Nanobody mutants against a TnsA endonuclease N-terminal domain-containing protein

The surface this nanobody covers spans helices, strands and loops of its target, a TnsA endonuclease N-terminal domain-containing protein. Tyrosine, valine and leucine side chains lie there among polar and charged ones, including histidine, lysines and glutamates. All structures and binding effects described here are predicted by computation, not measured in a laboratory.

Target sequence, possibly one domain of the protein: MKKYPRVGRYIIQNKEKYVANLQECEYRSSWELKYMKYLDTHPNVIEWGSENVIIPYYNPAEKKTRRYFVDFYVKVKSTTGEYKKYIVEVKPAVQCKPPRKPKKQTPGYVKKLKSFIMNQAKWKAARKWAEKRGMEFIILTEKELGIPSKKYKKLL

Starting nanobody: DVQLVESGGGLVQPGGSLRLSCAASGFTSSIAHTGWFRQAPGKEREFIGAIFRSGGSTYYAVSEKGRFTISRDNSKNTLYLQMNSLRPEDTAVYYCAASTFLLNFREPSVHNYWGQGTLVTVSS

Structure prediction before any mutation:
């Protein structure tokens, strides 16, 4: 079973829309790549950036303050002509829920639980950060990105 | 050319049920999702639920609490909204909408295409 998709560099087609370092636009999954292509080509996406919003958060599982590099920043012109700004996380739906608790606690379960706790802390901080700035934090999963559930189960 | 036409609205008693239809045509591969909104007099458009084009995943507003079900018949290019246990506060114009946006699908302002609406009146 493959453990993770390849890391790669996305070559931006519409550079005028990109508001981060053009030389450092990297994806860490095919899901991120799919969303980058959407952002790059969608006519109502006015600006976007990859990992250019950095939000401090406290990770309770580690008892440390860490920095969250949000997957994307997006500015759109809505269908009513208003500009709207988003920060976006791309994440499998299964990781947005607590992991199933097995009868016997395993190292794999503990790892998933720590990751879930960390993600909840990151996303709570991201929601607050966005609210203060008149922006919205959203999470997109395989369901919003149109990835068939059978395919993504095999990749997990 | 994307077109959406709602039907099935009407007068229904409290506690009753109604099924709305949305006939869709002209969909392109760029359409990400379709959904239902409603607007009561003097109020803003309110999200009811959405269905995603690929995979058929559905999402509902928390306020609906299992009373409403979205389904799709791909052979007829028709989206349905089954509404059960209707209340007077469900009285509104109901809209079908479609979007190319991969953003907050609950927001009316990120929907490119709208039907004309169909009136649902719930009255005792």
């Amino acid at each position: 079973m493959k453990k993770y998709p390849r890391v790669g560099r996305y070559i931006i087609q519409n550079k005028e829309k990109y508001v981060a370092n053009l030389q450092e636009c990297e994806y860490r999954s095919s899901w991120e790549l799919k969303y980058m292509k959407y952002l790059d080509t969608h006519p109502n996406v006015i600006e976007w950036g990859s990992e250019n919003v950095i939000i401090p958060y406290y990770n309770p599982a580690e008892k440390k303050t860490r920095r969250y590099f949000v997957d994307f920043y997006v500015k759109v012109k809505s269908t009513t002509g208003e500009y709207k700004k988003y920060i976006v996380e791309v994440k499998p739906a299964v990781q947005c829920k607590p992991p199933r608790k097995p009868k016997k606690q395993t190292p794999g379960y503990v790892k998933k639980l720590k990751s879930f706790i960390m993600n909840q802390a990151k996303w709570k901080a991201a929601r607050k950060w966005a609210e203060k700035r008149g922006m919205e934090f959203i999470i997109l999963t395989e369901k919003e990105l149109g990835i068939p559930s059978k395919k993504y189960k095999k990749l997990l | 050319d994307v077109q959406l036409v709602e039907s099935g609205g009407g007068l229904v008693q409290p506690g009753g049920s109604l099924r709305l239809s949305c006939a869709a045509s002209g969909f392109t591969s760029s359409i990400a999702h379709t959904g239902w909104f409603r607007q009561a007099p003097g109020k803003e458009r309110e999200f009811i639920g959405a269905i995603f084009r690929s995979g058929g995943s559905t999402y509902y507003a928390v306020s609906e609490k299992g009373r409403f079900t979205i389904s799709r018949d791909n052979s007829k290019n028709t989206l349905y909204l089954q509404m059960n246990s209707l209340r007077p506060e469900d009285t509104a114009v109901y809209y079908c909408a479609a979007s190319t946006f991969l953003l907050n699908f609950r927001e009316p302002s990120v929907h490119n295409y709208w039907g004309q609406g169909t009136l649902v009146t719930v009255s005792s």

Residues are numbered sequentially along each chain, not by an antibody scheme. The binder initially makes contact through its CDR2 and CDR3 loops. Each mutant makes one change to the best design so far and is compared with that design.

1. Will V110K, in CDR3, let the binder engage the target more strongly? Result: No, far less strongly, according to the prediction. The binder's Val110 only brushes the target's Thr79 and Tyr86, and with lysine there the complex cannot be modelled reliably. A long, charged side chain may be hard to accommodate in this spot, but there are no dependable new contacts to confirm that.

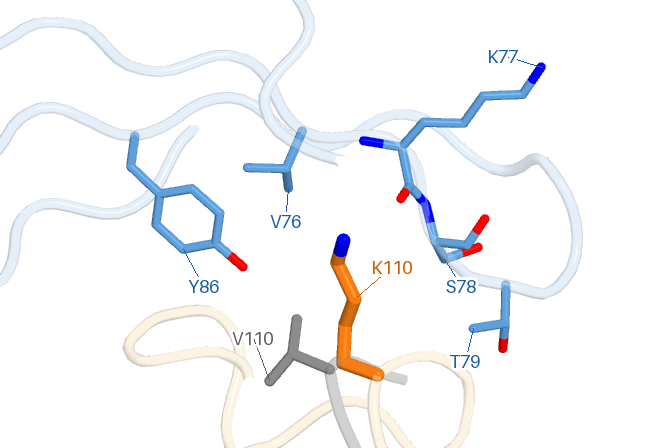
V110K near the target's Ser78, Thr79 and Tyr86, with the old side chain gray, the new one orange and target residues blue. Dashes in these pictures mark polar contacts in a single prediction; the text counts only contacts that most of the models share.

2. How does L102P, in CDR3, affect the bound state? Result: The bound state is predicted to be greatly destabilised. The binder's Leu102 rests against the target's helical Tyr35 and Tyr38, and its backbone hydrogen-bonds to both. The mutant yields no trustworthy bound arrangement. Proline restricts the backbone, lacks an amide hydrogen and has less reach than leucine, any of which could spoil this fit.

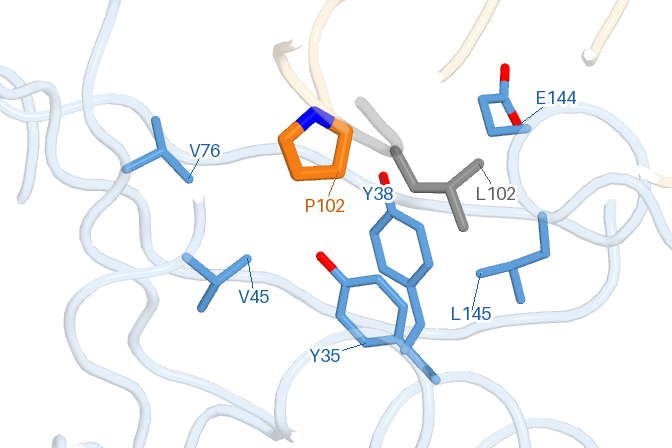
L102P with the target's Tyr35, Tyr38, Glu144 and Leu145.

3. What does L102N do to binding? Result: It sharply weakens predicted binding. Again the binder cannot be placed with confidence. Asparagine is close to leucine in size and keeps an ordinary backbone, but ends in a polar amide. This suggests that the target's Tyr35 and Tyr38 need a hydrophobic neighbour as well as backbone hydrogen bonds.

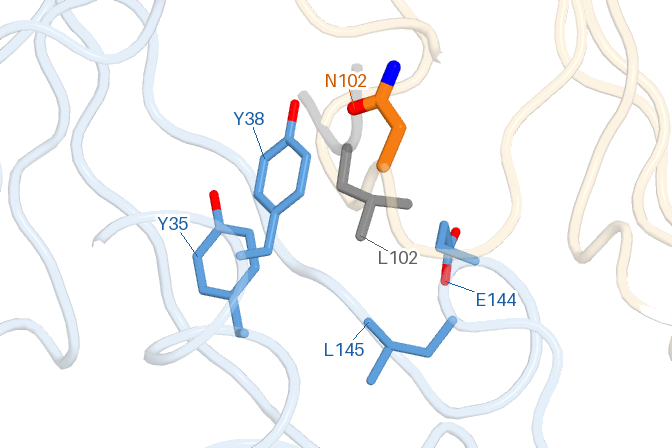
L102N beside the target's Tyr35, Tyr38, Glu144 and Leu145.

4. Does the CDR3 mutant H111Y gain or lose affinity compared with the best design so far, still the starting nanobody? Result: It gains predicted affinity, and H111Y is carried forward. Histidine and tyrosine both just graze the target's Thr79, so direct contacts do not explain the gain. The binder's Ser109 acquires a hydrogen bond to the target's Lys84, hinting that the larger ring may help by settling the loop.

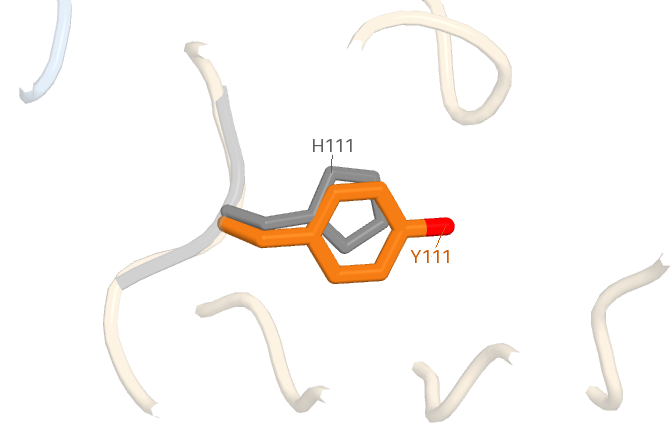
H111Y, with no target residue near enough to be drawn.

5. Will E107D, in CDR3, let the binder engage the target more strongly? Result: Yes, the prediction is for stronger binding, and E107D is kept. The binder's Glu107 forms a salt bridge with the target's Lys84 but also lies near the target's negatively charged Glu136. Aspartate, one carbon shorter, keeps the bridge without that close approach, which probably relieves repulsion.

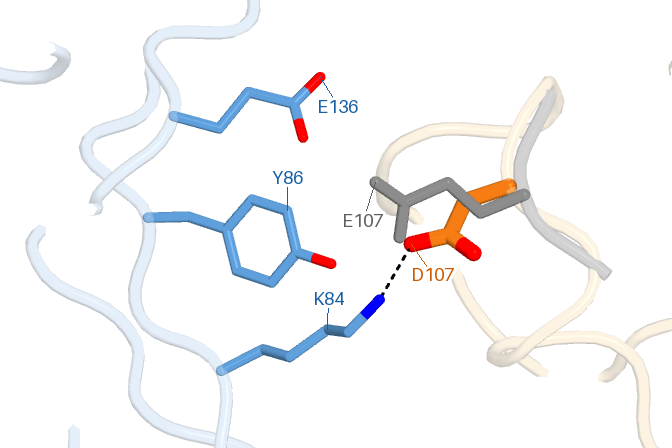
E107D with the target's Lys84, Tyr86 and Glu136.

6. How would you characterise the impact of F101L, in CDR3, on the bound state? Result: The modelled bound state is strongly destabilised. The binder's Phe101 lies against the target's loop residues His42, Asn44 and Thr79, whereas leucine retains only His42. A broad, flat ring seems able to span these loops in a way that a branched aliphatic side chain cannot.

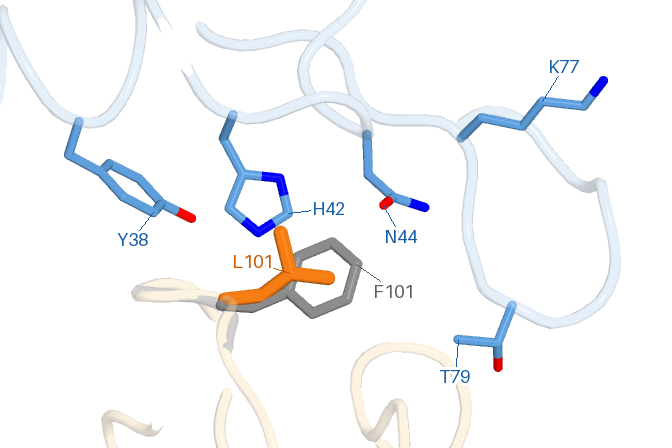
F101L among the target's His42, Asn44 and Thr79.

7. What does V110L do to binding? Result: It strengthens predicted binding, and joins H111Y and E107D in the best design so far. Where valine only skims the target's Thr79 and Tyr86, leucine settles against the target's strand residue Ser78. Its extra reach plausibly fills space that valine leaves open. Elsewhere, the binder's Phe27 (CDR1), Arg53 (CDR2) and Arg72 (framework) come to rest against Leu156 at the target's C terminus.

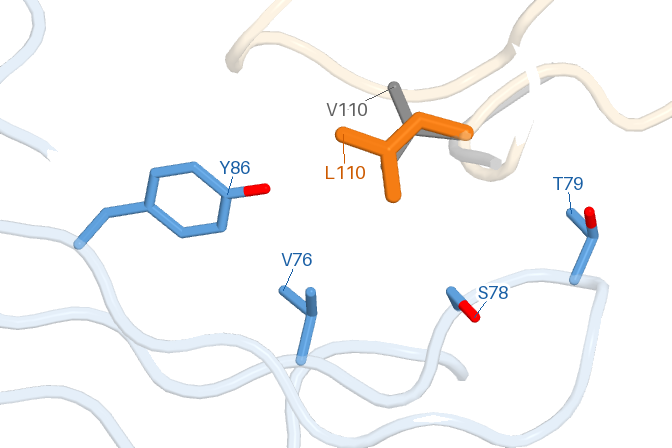
V110L with the target's Val76, Ser78, Thr79 and Tyr86.

8. Does the CDR2 mutant S57W gain or lose affinity? Result: Neither; computed affinity is about the same, and the change is not kept. Tryptophan leans on the target's Lys143 just as serine does, so its bulk finds no new partner. The binder's Ser54 gains a hydrogen bond to the backbone of the target's Gly146, while the packing around the target's Leu156 is lost. These shifts may offset each other, or each may matter little.

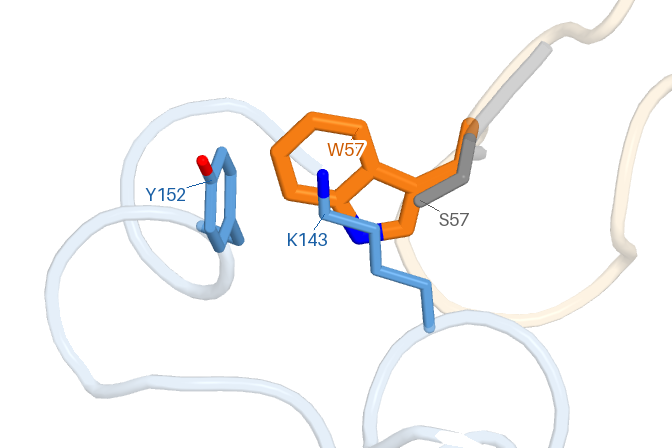
S57W near the target's Lys143 and Tyr152.

9. Will L102P, now alongside E107D, V110L and H111Y, let the binder engage the target more strongly? Result: No, it is expected to bind far less strongly. This time a complex is modelled, with the binder displaced. Proline keeps leucine's contacts with the target's Tyr38 and Leu145 and the backbone hydrogen bond to Tyr35, but loses the packing against Tyr35 and the bond to Tyr38. Packing at the target's Leu156 also goes. New contacts from the binder's Phe101 to the target's Tyr38 and Val45, and from the binder's Asn104 to the target's Tyr86, apparently cannot compensate.

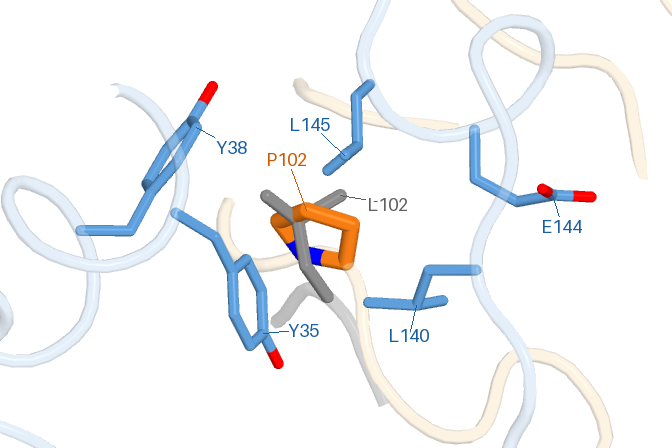
L102P with the target's Tyr35, Tyr38, Leu140 and Leu145.

10. How does T100Q, in CDR3, affect the bound state? Result: The bound state is predicted to be destabilised. The binder's Thr100 hydrogen-bonds to the target's His42 through both backbone and side chain. Glutamine keeps only the backbone bond, and the binder's neighbouring Phe101 loses contact with the target's Thr79. Although polar, glutamine is probably too long to put its amide where the hydroxyl sits.

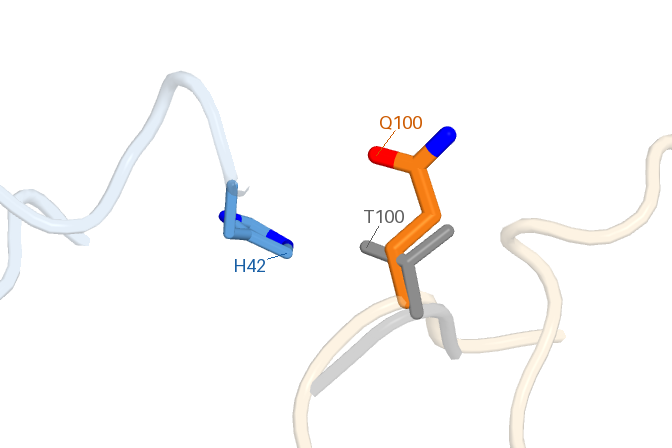
T100Q beside the target's His42.

11. What does S54I, in CDR2, do to binding? Result: Nothing notable; predicted binding holds steady, and serine stays. The binder's Ser54 sits against the target's loop residues Gly146 and Tyr152. Isoleucine meets only Gly146, and the packing around the target's Leu156 disappears. That this costs so little suggests the target's C-terminal tail is a minor part of the grip.

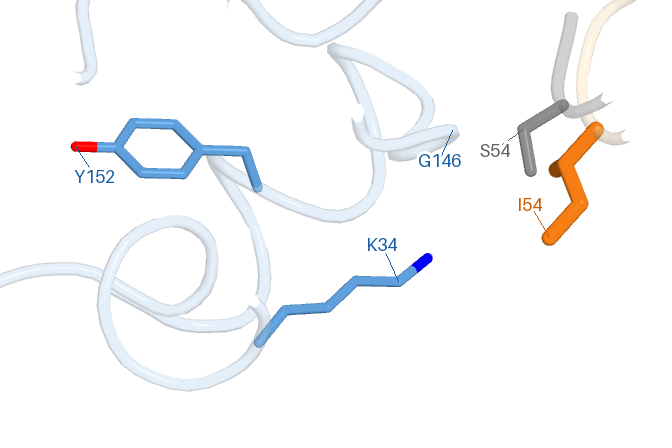
S54I with the target's Lys34, Gly146 and Tyr152.

12. Does T100A gain or lose affinity compared with the best design so far? Result: It loses predicted affinity. Alanine preserves the backbone hydrogen bond to the target's His42 but has no hydroxyl for the side-chain bond. The binder's Phe101 again parts from the target's Thr79, and the binder's Arg53 and Asn74 lose their packing against the target's Leu156 and Leu155, respectively. Since a longer and a shorter replacement both fall behind, threonine's well-placed hydroxyl is the likely asset.

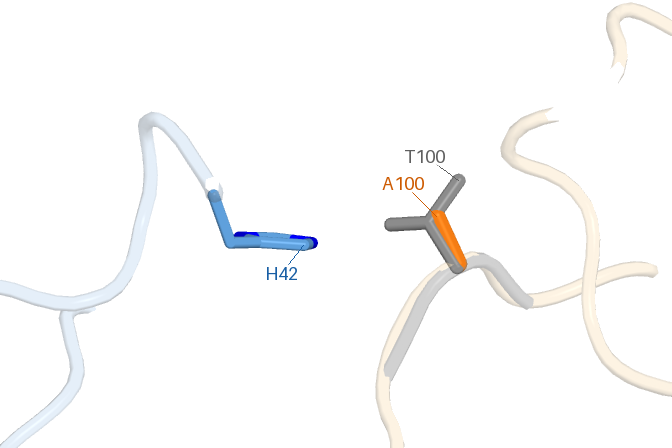
T100A beside the target's His42.

13. Will Y59K, in CDR2, let the binder engage the target more strongly? Result: No, about as strongly in the prediction, so tyrosine stays. The binder's Tyr59 lies against the target's Glu144 and hydrogen-bonds to it. Lysine, despite its complementary charge, hardly reaches that glutamate and forms no salt bridge. Packing at the target's Leu156 is lost, while the binder's Phe105 gains contact with Glu144, perhaps standing in for the missing ring.

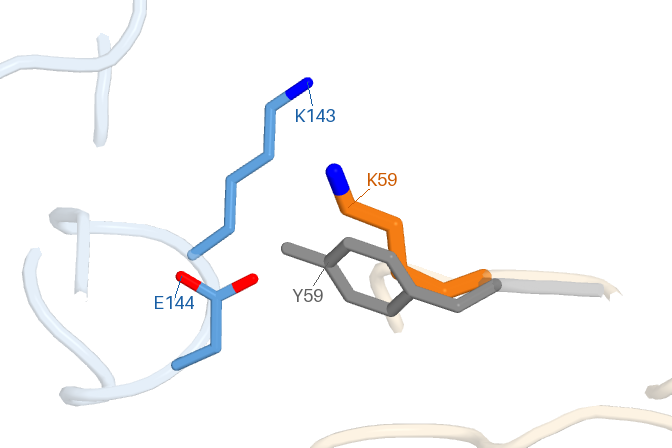
Y59K near the target's Lys143 and Glu144.

14. How would you characterise the impact of L110I on the bound state? Result: The computed bound state is destabilised. Isoleucine gives up leucine's contact with the target's Ser78 and, like valine, merely brushes Thr79 and Tyr86. The binder's Arg53 and Asn74 also lose packing against the target's tail. Leucine and isoleucine are the same size, so shape seems to matter: isoleucine and valine branch next to the backbone, while leucine carries its bulk farther out.

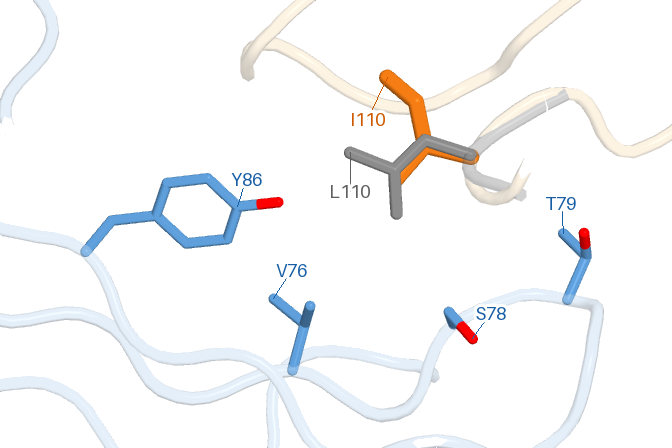
L110I with the target's Val76, Ser78, Thr79 and Tyr86.

15. What does F101Y do to binding? Result: Nothing notable; modelled binding holds steady, and phenylalanine stays. Tyrosine preserves the ring's contacts, which now involve the target's His42, Asn44, Val76 and Thr79, and adds hydrogen bonds to Asn44 and the backbone of the target's Lys77. The backbone of the binder's Thr100 gains a bond to the target's Tyr38, while packing at the target's Leu156 is lost. The added bonds may do little more than repay the cost of taking polar groups out of water.

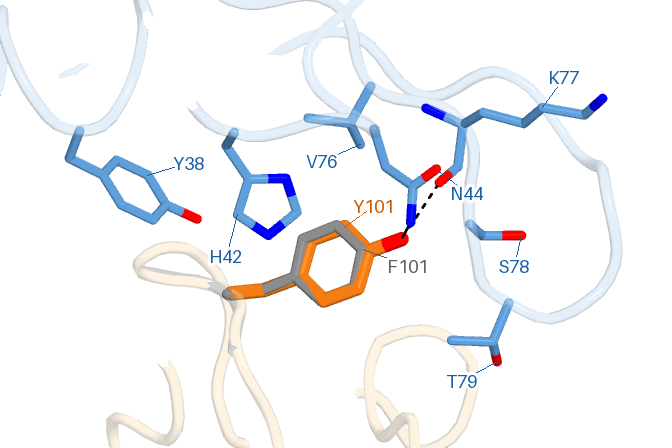
F101Y among the target's His42, Asn44, Val76, Lys77 and Thr79.

16. Does the F101S mutant gain or lose affinity? Result: It is predicted to lose affinity. Serine makes only glancing contact with the target's Tyr38 and His42, abandoning the surface that the ring covers. The binder's Tyr111 also loses a backbone hydrogen bond to the target's Thr79, and the binder's Asn74 leaves the target's Leu155. This again points to a need for an aromatic ring, though the contacts do not explain why serine costs less here than leucine does in the earlier design.

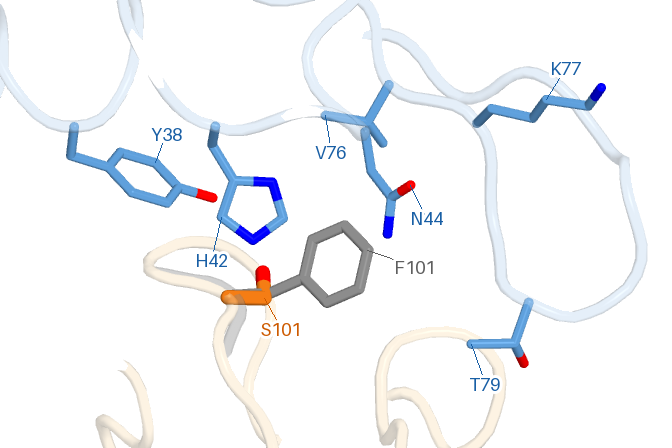
F101S with the target's Tyr38, His42, Asn44, Val76 and Thr79.

17. Will L110Y let the binder engage the target more strongly? Result: No, predicted binding is far weaker. Tyrosine keeps leucine's contact with the target's Ser78, reaches its Val76 and hydrogen-bonds to its Tyr86. The binder's Asn104 also meets Tyr86, and the binder's Ser54 bonds to the backbone of the target's Gly146. Packing at the target's Leu156 goes, but neutral mutants lose that too, so the contacts do not account for the drop. The large, polar-tipped ring may crowd the site or strain the loop.

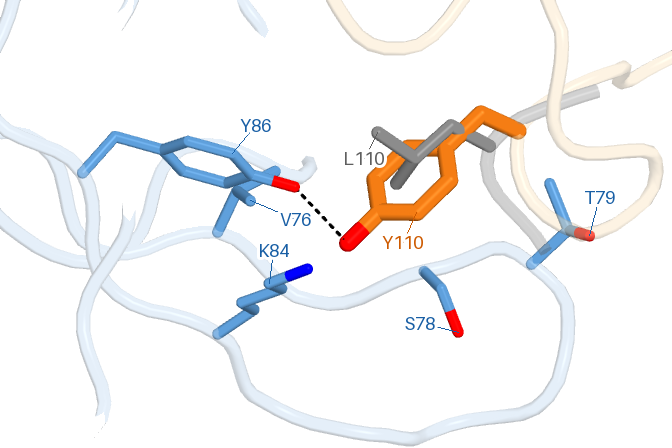
L110Y among the target's Val76, Ser78, Lys84 and Tyr86.

18. How does S109T, in CDR3, affect the bound state? Result: The predicted stability of the bound state is essentially unaltered, and serine stays. Threonine retains serine's backbone hydrogen bonds to the target's Thr79 and its side-chain bond to the target's Lys84. It also touches the target's Thr80, to no evident benefit. The backbone and hydroxyl common to both residues appear to do the work.

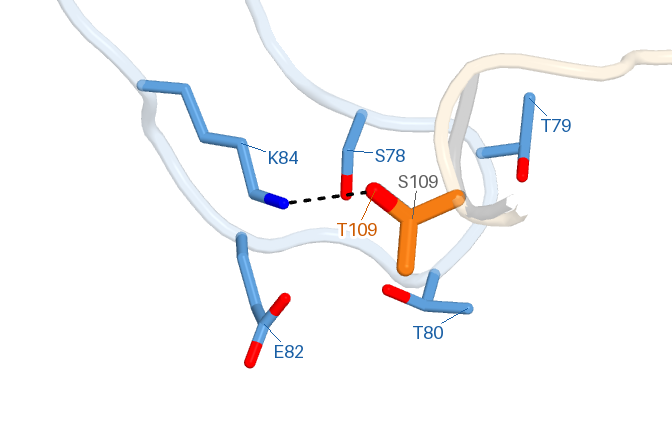
S109T with the target's Thr79, Thr80 and Lys84.

The best design overall is mutant 7, which carries E107D, V110L and H111Y. It is predicted to bind far better than the starting nanobody, and its interface is modelled with confidence.

Final sequence: DVQLVESGGGLVQPGGSLRLSCAASGFTSSIAHTGWFRQAPGKEREFIGAIFRSGGSTYYAVSEKGRFTISRDNSKNTLYLQMNSLRPEDTAVYYCAASTFLLNFRDPSLYNYWGQGTLVTVSS

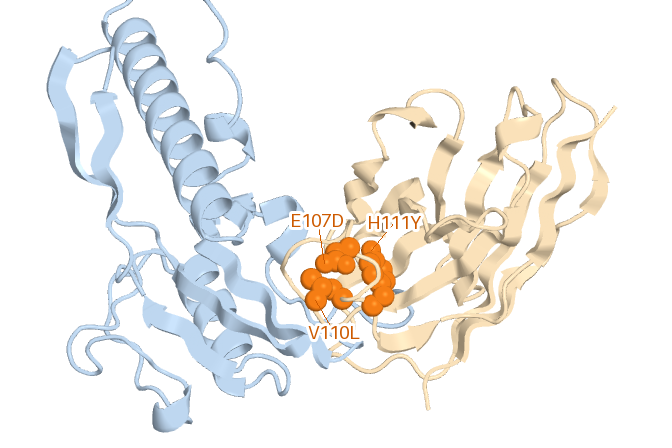
The whole final complex, with the target pale blue, the binder pale orange and the side chains that differ from the start as orange spheres.

Against this target, the predictions favour an interface carried by the binder's CDR3. They prefer threonine at position 100, whose hydroxyl meets the target's His42, and an aromatic ring at 101, either phenylalanine or tyrosine, across the target's His42, Asn44, Val76 and Thr79. They favour leucine at 102 against the target's Tyr35, Tyr38 and Leu145, and leucine at 110 against its Ser78. Aspartate at binder position 107 pairs with the target's Lys84 while staying clear of its Glu136. Serine or threonine serves at 109, and tyrosine is preferred to histidine at 111, possibly for an indirect reason.

The binder's CDR2 positions 54, 57 and 59 tolerate the changes tried without predicted gain, and packing at the target's Leu156 appears dispensable. In the binder, the predictions argue against glutamine or alanine at 100, loss of the ring at 101, proline or asparagine at 102, and a charged, aromatic or beta-branched side chain at 110. They favour a side chain whose shape and chemistry fit its site over one that simply makes more contacts.